# Side-chain replacements in an antibody against an HPr family phosphocarrier protein

The antibody covered a mostly helical surface of its target, an HPr family phosphocarrier protein from Gammaproteobacteria. Two helical stretches and their neighboring loops formed the site, where nonpolar side chains lay among charged and polar ones. All structures and binding effects described here were computed, and none were measured.

Target sequence: MKMETARVTNPQGLHARSAATIVKLATLFESSIELKNGAKVANAKNIMALLLLEASKGTQLTVCTDGIDEAQALAQMIRLIEDNFGETSTPSP

Starting antibody Fv: VH: EVTLKESGPALVKPTQTLTLTCTFSGFSLSTIGSRVGWIRQPPGKALEWLANIWWDDEKDYNPSLKNRLTISKDTSKNQVVLTMTNMDPVDTATYYCARIGKSALLVWGQGTMVTVSS VL: DIQMTQSPSSLSASVGDRVTITCLASEDRDLIIAWYQQKPGKAPKLLIYAVDILQSGVPSRFSGSGSGTDYTLTISSLQPEDFATYYCQQNSVFTSTFGGGTKVEIK

Predicted structure:
């Protein structure tokens, strides 16, 4: 098991589009992946659980990975979060 | 057992549109995370990724070719369709479809050779 | 766009040799890398996924390593059935890119 933190930097925080991207990335890996915002915990393959994290811009998310590809899963998830989920800084509608 | 098979014309004239169908079995494109891709290989040359389609109908295209490519799926028929417009002799290649999993192209079809000439 | 530069483009080797093939990424980040073997007239076959994980049924003489920009496939003791062309591939949620290939030939 591995864990690391990343800061949410996109203007709208963790919303439907960014959550869908997390799900797609998570499904590339065999490892289990969880995201945490304080006491709130989400399976990274569950879009509704991700939305319920209520991770706004500036939130420090903890990412936990466990499995055969846990190192790659962690690195990629941290990068995705820090790369603004591939989104621009401009707020989306 | 997972299998994929490409079908389509062996010969296409320049400027025509190529349509290829990938028919697969042993998995479903309705499963969360399912993804099928298309890859081509000109004779004696390197592999080139073309496009992917996800279970939720999101699509990814090779940026250098995206204006010419369209990928679609018919989940009920276990089919993925690739269309490539304005074919040119340089597009002569073997075209493969593949099931994507474990961050890789796990299972490949046998490939279909498409020749573009007058 | 991430480019993968694979080297060498070809090499000659003998049965029993240690063979090393390198892919260099255009961006310094941790990538998801797969390695494939392709024999003439056949579709490619997956060898290594997630940089260093051996695919089921692949002999243990194959191994992968790397991080950042540098990724390597190693064959510890080349066998007659290993003469083939090898490709690296980076995968992301957005794009995929292959290296140019390495042809391994009998000396």
């Amino acid at each position: 098991m591995k864990m690391e933190t990343a800061r949410v930097t996109n203007p709208q925080g963790l919303h439907a589009r960014s959550a869908a991207t997390i799900v797609k990335l998570a499904t590339l890996f065999e490892s289990s992946i969880e995201l945490k915002n304080g006491a709130k915990v989400a399976n990274a393959k569950n879009i509704m659980a991700l939305l319920l994290l209520e991770a706004s811009k500036g939130t420090q998310l903890t990412v936990c990975t466990d499995g055969i590809d846990e190192a790659q899963a962690l690195a990629q998830m941290i990068r995705l979060i820090e790369d603004n989920f591939g989104e621009t800084s401009t707020p989306s509608p | 057992e997972v299998t994929l098979k490409e079908s389509g014309p062996a010969l296409v004239k320049p400027t025509q549109t190529l349509t290829l169908t990938c028919t697969f079995s042993g998995f479903s494109l309705s499963t969360i995370g399912s993804r099928v891709g298309w890859i081509r290989q000109p004779p004696g040359k390197a592999l080139e990724w073309l496009a992917n389609i996800w279970w939720d109908d999101e699509k990814d295209y090779n940026p250098s070719l995206k204006n010419r490519l369209t990928i679609s799926k018919d989940t009920s028929k276990n089919q993925v369709v690739l269309t490539m417009t304005n074919m040119d002799p340089v597009d002569t290649a073997t075209y493969y479809c593949a099931r994507i999993g474990k961050s890789a192209l796990l299972v490949w079809g046998q490939g279909t050779m498409v020749t573009v000439s007058s | 766009d991430i480019q993968m530069t694979q080297s060498p483009s070809s090499l000659s080797a003998s049965v029993g040799d240690r063979v090393t093939i390198t892919c260099l990424a255009s961006e310094d980040r941790d990538l998801i890398i797969a390695w494939y073997q392709q024999k003439p007239g056949k579709a490619p076959k997956l060898l290594i996924y997630a940089v260093d994980i051996l695919q089921s049924g692949v002999p243990s003489r194959f191994s992968g390593s790397g991080s950042g920009t540098d990724y390597t496939l190693t064959i510890s003791s080349l066998q007659p059935e290993d003469f083939a062309t090898y490709y690296c591939q980076q995968n992301s949620v957005f794009t995929s890119t292959f290296g140019g290939g390495t042809k391994v030939e009998i000396k």

Residues are numbered sequentially along each chain. Antibody residues carry the label VH or VL, and CDRs are the antibody's antigen-binding loops.

## Trial 1: VH position 35

Changing VH arginine 35 to leucine, in CDR-H1, was predicted to boost binding. Both side chains only grazed target Leu28, but after the replacement VH Trp54 also rested against that leucine. A compact, nonpolar neighbor probably suited this hydrophobic spot better than a long, charged one. The replacement was carried forward.

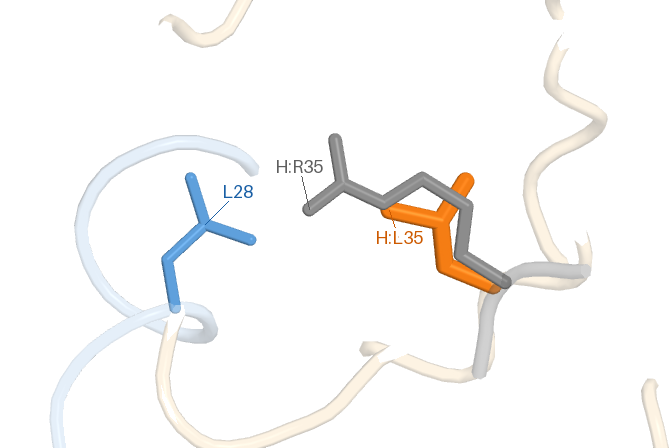
VH arginine 35 to leucine, with the old side chain in gray, the new one in orange and target Leu28 in blue. Throughout, dashed lines are the polar contacts of just the one model drawn; only those that persist from model to model count as bonds in the text.

## Trial 2: VH position 34 and VL position 30

This trial combined VH serine 34 to alanine with VL aspartate 30 to proline, and the pair was predicted to boost binding. In CDR-H1, neither residue at VH 34 made lasting contact with the target. In CDR-L1, VL Pro30 preserved the aspartate's backbone hydrogen bond to target Gln76 and added packing against target Ala75 and Arg79.

Proline offers a nonpolar ring and restricts the backbone, either of which may have helped, but neither replacement was tested alone. Both were kept.

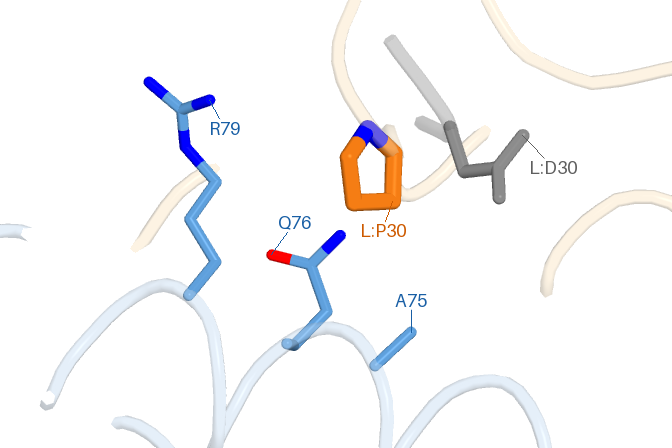
VL aspartate 30 to proline, with target Ala75, Gln76 and Arg79.

## Trial 3: VH position 32

Predicted binding held steady on changing VH isoleucine 32 to valine in CDR-H1. Each residue brushed target Val23, Thr27 and Lys45, so isoleucine's extra carbon apparently mattered little. Isoleucine stayed.

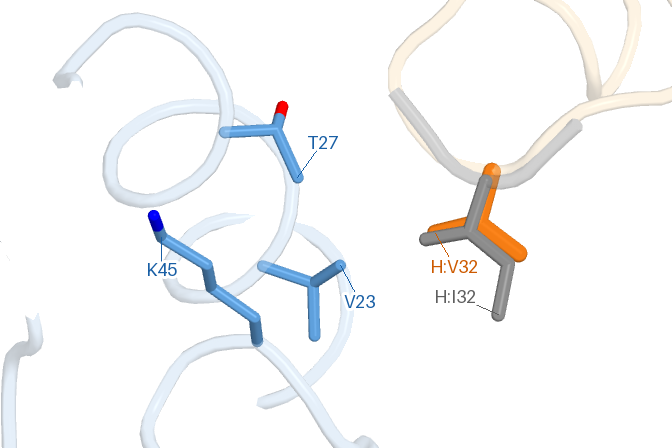
VH isoleucine 32 to valine, with target Val23, Thr27 and Lys45.

## Trial 4: VL position 52

VL aspartate 52 to serine, in CDR-L2, was predicted to leave binding about the same. Neither residue engaged the target consistently, which may explain why the negative charge was dispensable. The replacement was not kept.

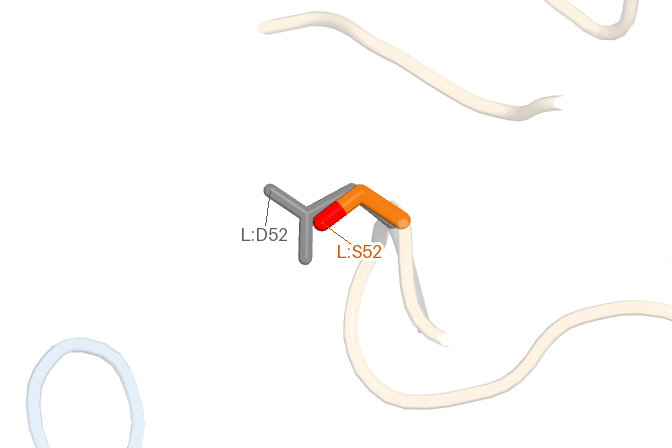
VL aspartate 52 to serine, with no target residue near enough to be drawn.

## Trial 5: VH position 33 and VL position 29

Together, VH glycine 33 to phenylalanine and VL arginine 29 to tyrosine were predicted to diminish binding. Locally, both looked attractive. In CDR-H1, phenylalanine lay against target Thr27 and Lys45, where glycine had only skimmed Thr27. In CDR-L1, tyrosine removed a positive charge beside target Arg79, kept the packing there and hydrogen-bonded to target Asp83. VH Ser103 also gained packing with target Leu28.

However, target Lys24 lost its packing with VH Trp55 and its salt bridge with VH Asp56, while VL Pro30 lost its contact with target Ala75. These losses may have outweighed the gains, though neither replacement could be singled out. Both were dropped.

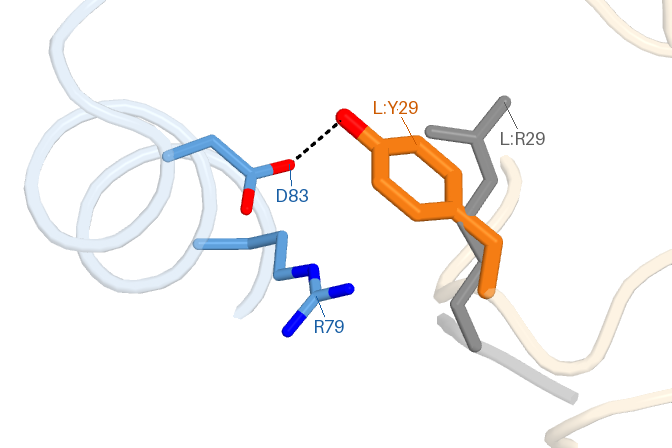
VL arginine 29 to tyrosine, with target Arg79 and Asp83.

## Trial 6: VH position 60

In CDR-H2, VH aspartate 60 to phenylalanine was predicted to boost binding. Neither side chain had a stable contact with the target. Elsewhere, VH Ser103 exchanged a hydrogen bond to the backbone of target Leu28 for packing against that residue. The contacts did not clearly explain the gain, and an effect within the antibody was one possibility. VH Phe60 joined the best design so far.

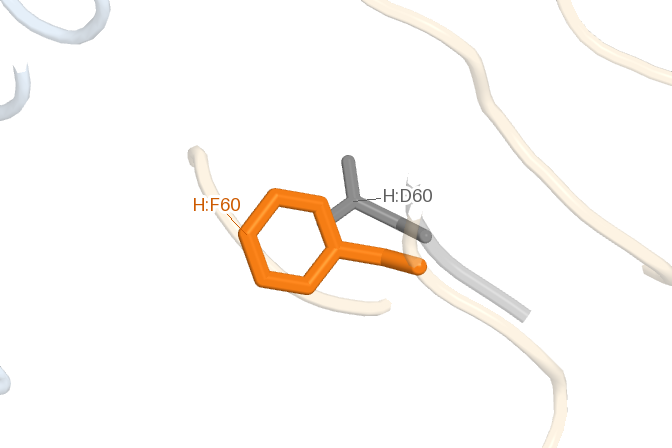
VH aspartate 60 to phenylalanine, with no target residue close enough to appear.

## Trial 7: VH positions 35 and 102

VH leucine 35 to glutamate, paired with VH lysine 102 to tyrosine, was predicted to diminish binding greatly. Glutamate gave up leucine's light touch on target Leu28, and VH Trp54 lost its packing there too. In CDR-H3, tyrosine retained lysine's contact with target Glu30 and also reached target Phe29, while the backbone of VL Ala50 gained a hydrogen bond to target Gln72.

A charge beside the target's leucine could have been costly, as could removing a positive charge near its glutamate. The trial could not separate the two, and neither replacement was kept.

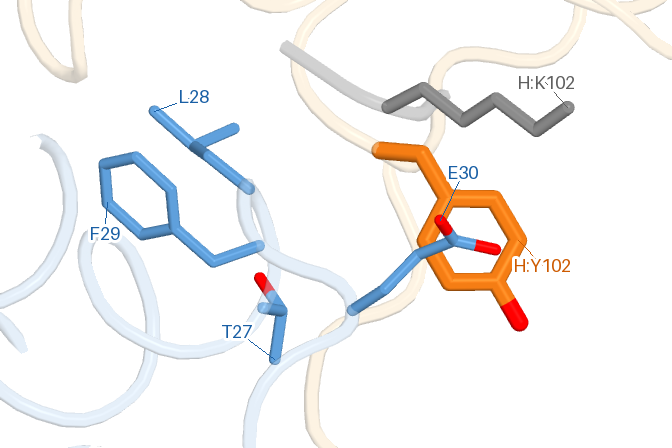
VH lysine 102 to tyrosine, with target Thr27, Leu28, Phe29 and Glu30.

## Trial 8: VH position 32

VH isoleucine 32 to valine was tried again, now alongside VH Phe60, and predicted binding was essentially unchanged. The same glancing contacts with target Val23, Thr27 and Lys45 persisted, suggesting that either branched side chain fitted. The best design so far retained isoleucine.

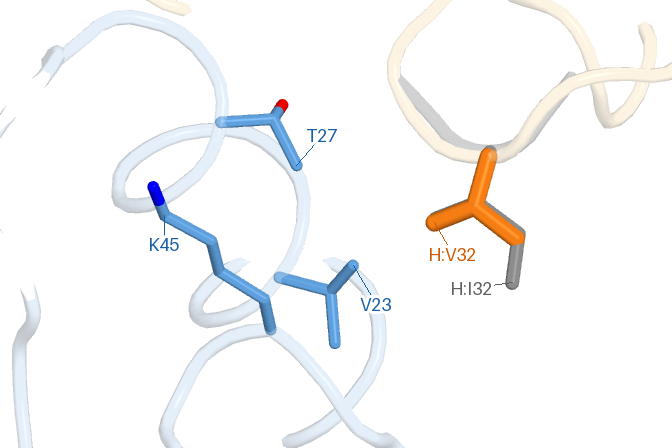
VH isoleucine 32 to valine, shown with target Val23, Thr27 and Lys45.

## Trial 9: VL positions 29 and 49

The combination of VL arginine 29 to glutamine and VL tyrosine 49 to isoleucine was predicted to diminish binding sharply. Glutamine still lay against target Arg79 and turned a meeting of like charges into a hydrogen bond. At framework position VL 49, however, isoleucine lost both the hydrogen bond and the packing that tyrosine had made with target Glu30.

VH Lys102 gained a salt bridge to that glutamate, VH Glu58 lost its packing against target Lys24, and VH Ser103 traded packing on target Leu28 for a hydrogen bond to its backbone. Losing tyrosine's reach and hydroxyl was a plausible cause, although it was not tested alone. The pair was discarded.

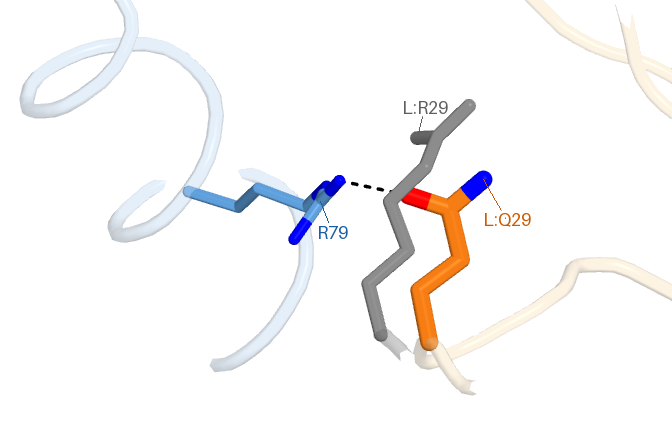
VL arginine 29 to glutamine, with target Arg79.

## Trial 10: VL position 31

Changing VL leucine 31 to tyrosine in CDR-L1 made little difference to predicted binding. Leucine had grazed target Gln72 and Gln76, and tyrosine grazed only Gln76. The larger ring found no firm partner, and leucine remained.

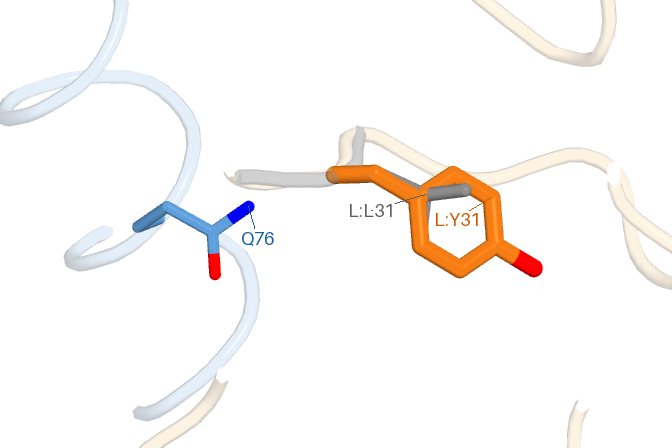
VL leucine 31 to tyrosine, with target Gln76.

## Trial 11: VH position 102 and VL position 92

VH lysine 102 to asparagine and VL serine 92 to methionine were jointly predicted to diminish binding. Asparagine still sat against target Glu30 but offered no opposite charge. In CDR-L3, serine's faint contact with target Leu28 gave way to methionine's faint contact with target Gln76. VH Ser103 again swapped packing on target Leu28 for a hydrogen bond to its backbone. Weaker electrostatic attraction may have contributed, but so may the bulkier methionine. Neither was carried forward.

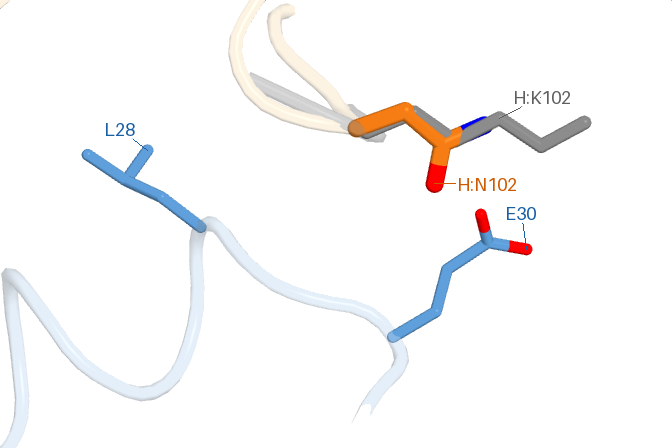
VH lysine 102 to asparagine, with target Leu28 and Glu30.

## Trial 12: VH position 58

VH glutamate 58 to aspartate, in CDR-H2, was predicted to preserve binding. The shorter acid kept both the packing and the salt bridge with target Lys24, whose flexible side chain could presumably accommodate either length. Glutamate stayed in place.

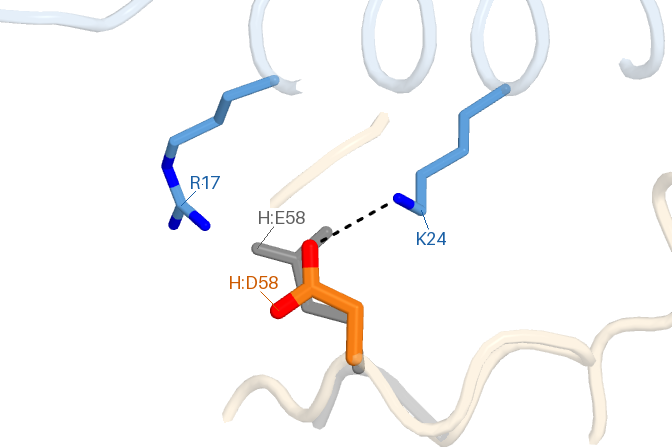
VH glutamate 58 to aspartate, with target Arg17 and Lys24.

## Trial 13: VL position 94

With VL phenylalanine 94 changed to tyrosine in CDR-L3, predicted binding stayed about level. Phenylalanine had rested on target Thr21, whereas tyrosine made only loose contact with target Thr21, Leu80, Phe85 and Gly86. The added hydroxyl brought no evident advantage, and phenylalanine was retained.

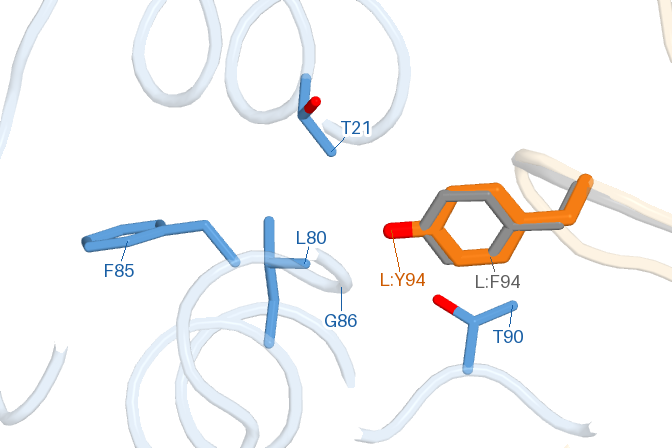
VL phenylalanine 94 to tyrosine, with target Thr21, Leu80, Phe85, Gly86 and Thr90.

## Trial 14: VH position 54

In CDR-H2, VH tryptophan 54 to leucine was predicted to diminish binding greatly. Tryptophan had spanned target Lys24 and Leu28, but leucine reached only Lys24. Packing also disappeared between VL Val93 and target Lys24, and between VL Phe94 and target Thr21. VH Ser103 went from packing against target Leu28 to hydrogen-bonding with its backbone. The broad indole ring therefore seemed to support contacts on both antibody chains. The replacement was rejected.

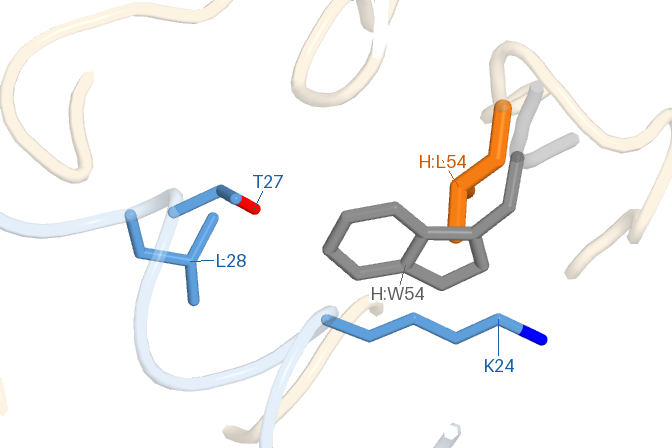
VH tryptophan 54 to leucine, with target Lys24, Thr27 and Leu28.

## Trial 15: VH position 54

VH tryptophan 54 to methionine was also predicted to diminish binding by a wide margin. Methionine held on to target Lys24 but lost Leu28, and VL Val93 and VL Phe94 lost the same packing as in the previous trial. VH Ser103 gained a hydrogen bond to the backbone of target Leu28. Taken with leucine, this suggested that the position needed tryptophan's size and flat shape as well as its hydrophobicity. Tryptophan stayed.

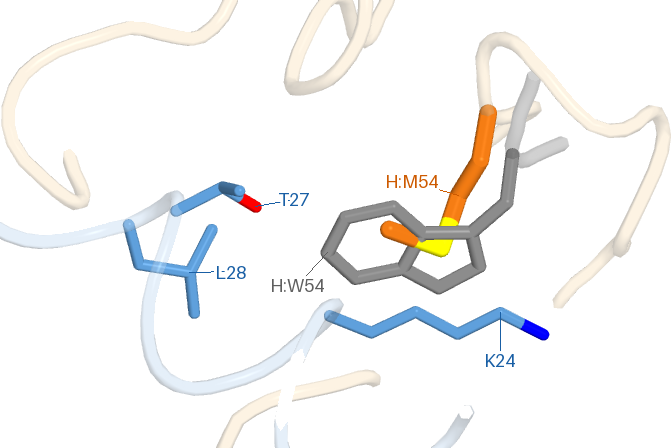
VH tryptophan 54 to methionine, with target Lys24, Thr27 and Leu28.

## Trial 16: VL position 51

VL valine 51 to histidine, in CDR-L2, left predicted binding much as it was. Histidine packed against target Gln72 as valine had, and added a hydrogen bond to it. Polar groups give up bonds to water when they pair, which may have offset the gain. Valine was kept.

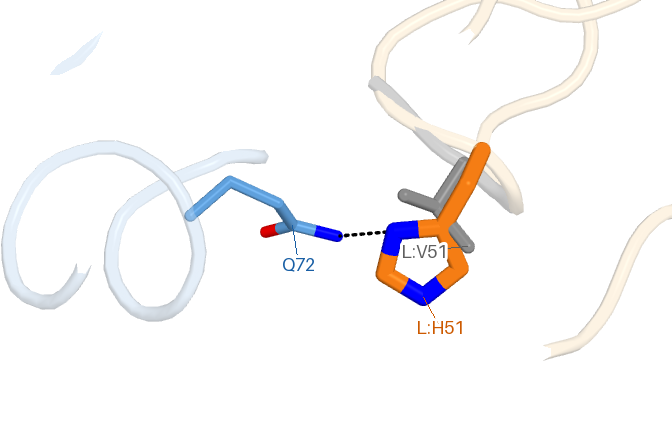
VL valine 51 to histidine, with target Gln72.

## Trial 17: VH position 102

On its own, VH lysine 102 to glutamate was predicted to diminish binding steeply. The side chain still lay against target Glu30, but now carried the same charge. New hydrogen bonds joined VH Ser103 to target Asp69 and the backbone of VH Ala104 to that of target Leu28, which VL Ile32 also packed against. Meanwhile, VH Glu58 lost packing with target Lys24, as did VH Ser103 with target Leu28.

Repulsion between the acids was the likeliest explanation. A preference for positive charge here would also fit the paired trials with tyrosine and asparagine. Lysine remained.

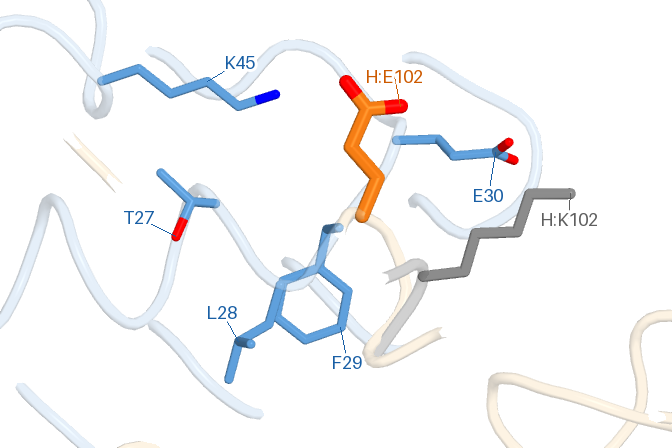
VH lysine 102 to glutamate, with target Thr27, Leu28, Phe29, Glu30 and Lys45.

## The overall best design

The best design was the one from trial 6. It carried VH serine 34 to alanine, VH arginine 35 to leucine, VH aspartate 60 to phenylalanine and VL aspartate 30 to proline. Together these were predicted to boost binding greatly over the start, and the interface was modelled with confidence.

Final antibody Fv: VH: EVTLKESGPALVKPTQTLTLTCTFSGFSLSTIGALVGWIRQPPGKALEWLANIWWDDEKFYNPSLKNRLTISKDTSKNQVVLTMTNMDPVDTATYYCARIGKSALLVWGQGTMVTVSS VL: DIQMTQSPSSLSASVGDRVTITCLASEDRPLIIAWYQQKPGKAPKLLIYAVDILQSGVPSRFSGSGSGTDYTLTISSLQPEDFATYYCQQNSVFTSTFGGGTKVEIK

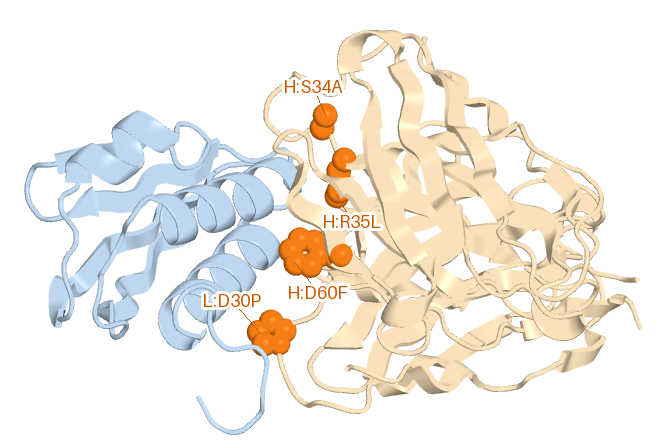
The whole final complex, with the target in pale blue, the antibody in pale orange and the side chains that differ from the start as orange spheres.

## What this target wants from a binder

Around target Lys24 and Leu28, the predictions favored broad nonpolar packing bordered by acids. VH Trp54 spanned both residues, VH Trp55 and VL Val93 flanked the lysine, and VH Asp56 and either acid at VH 58 paired with its charge. Near the target's leucine, which VH Ser103 also held, leucine was preferred to arginine at VH 35.

At target Glu30, the predictions favored a positive side chain at VH 102 and, on evidence from a paired trial, a hydrogen-bonding tyrosine at VL 49. They also favored VL Pro30 against target Ala75 and Gln76, in combination with VH Ala34, and phenylalanine at VH 60 despite its lack of steady target contact. VH 32 and VL 31, 51, 52 and 94 tolerated the alternatives tried.

The predictions argued against a smaller aliphatic side chain at VH 54, a charge at VH 35 and an acid at VH 102. They also disfavored variants that gained new contacts while loosening the hold on target Lys24, Leu28 or Glu30.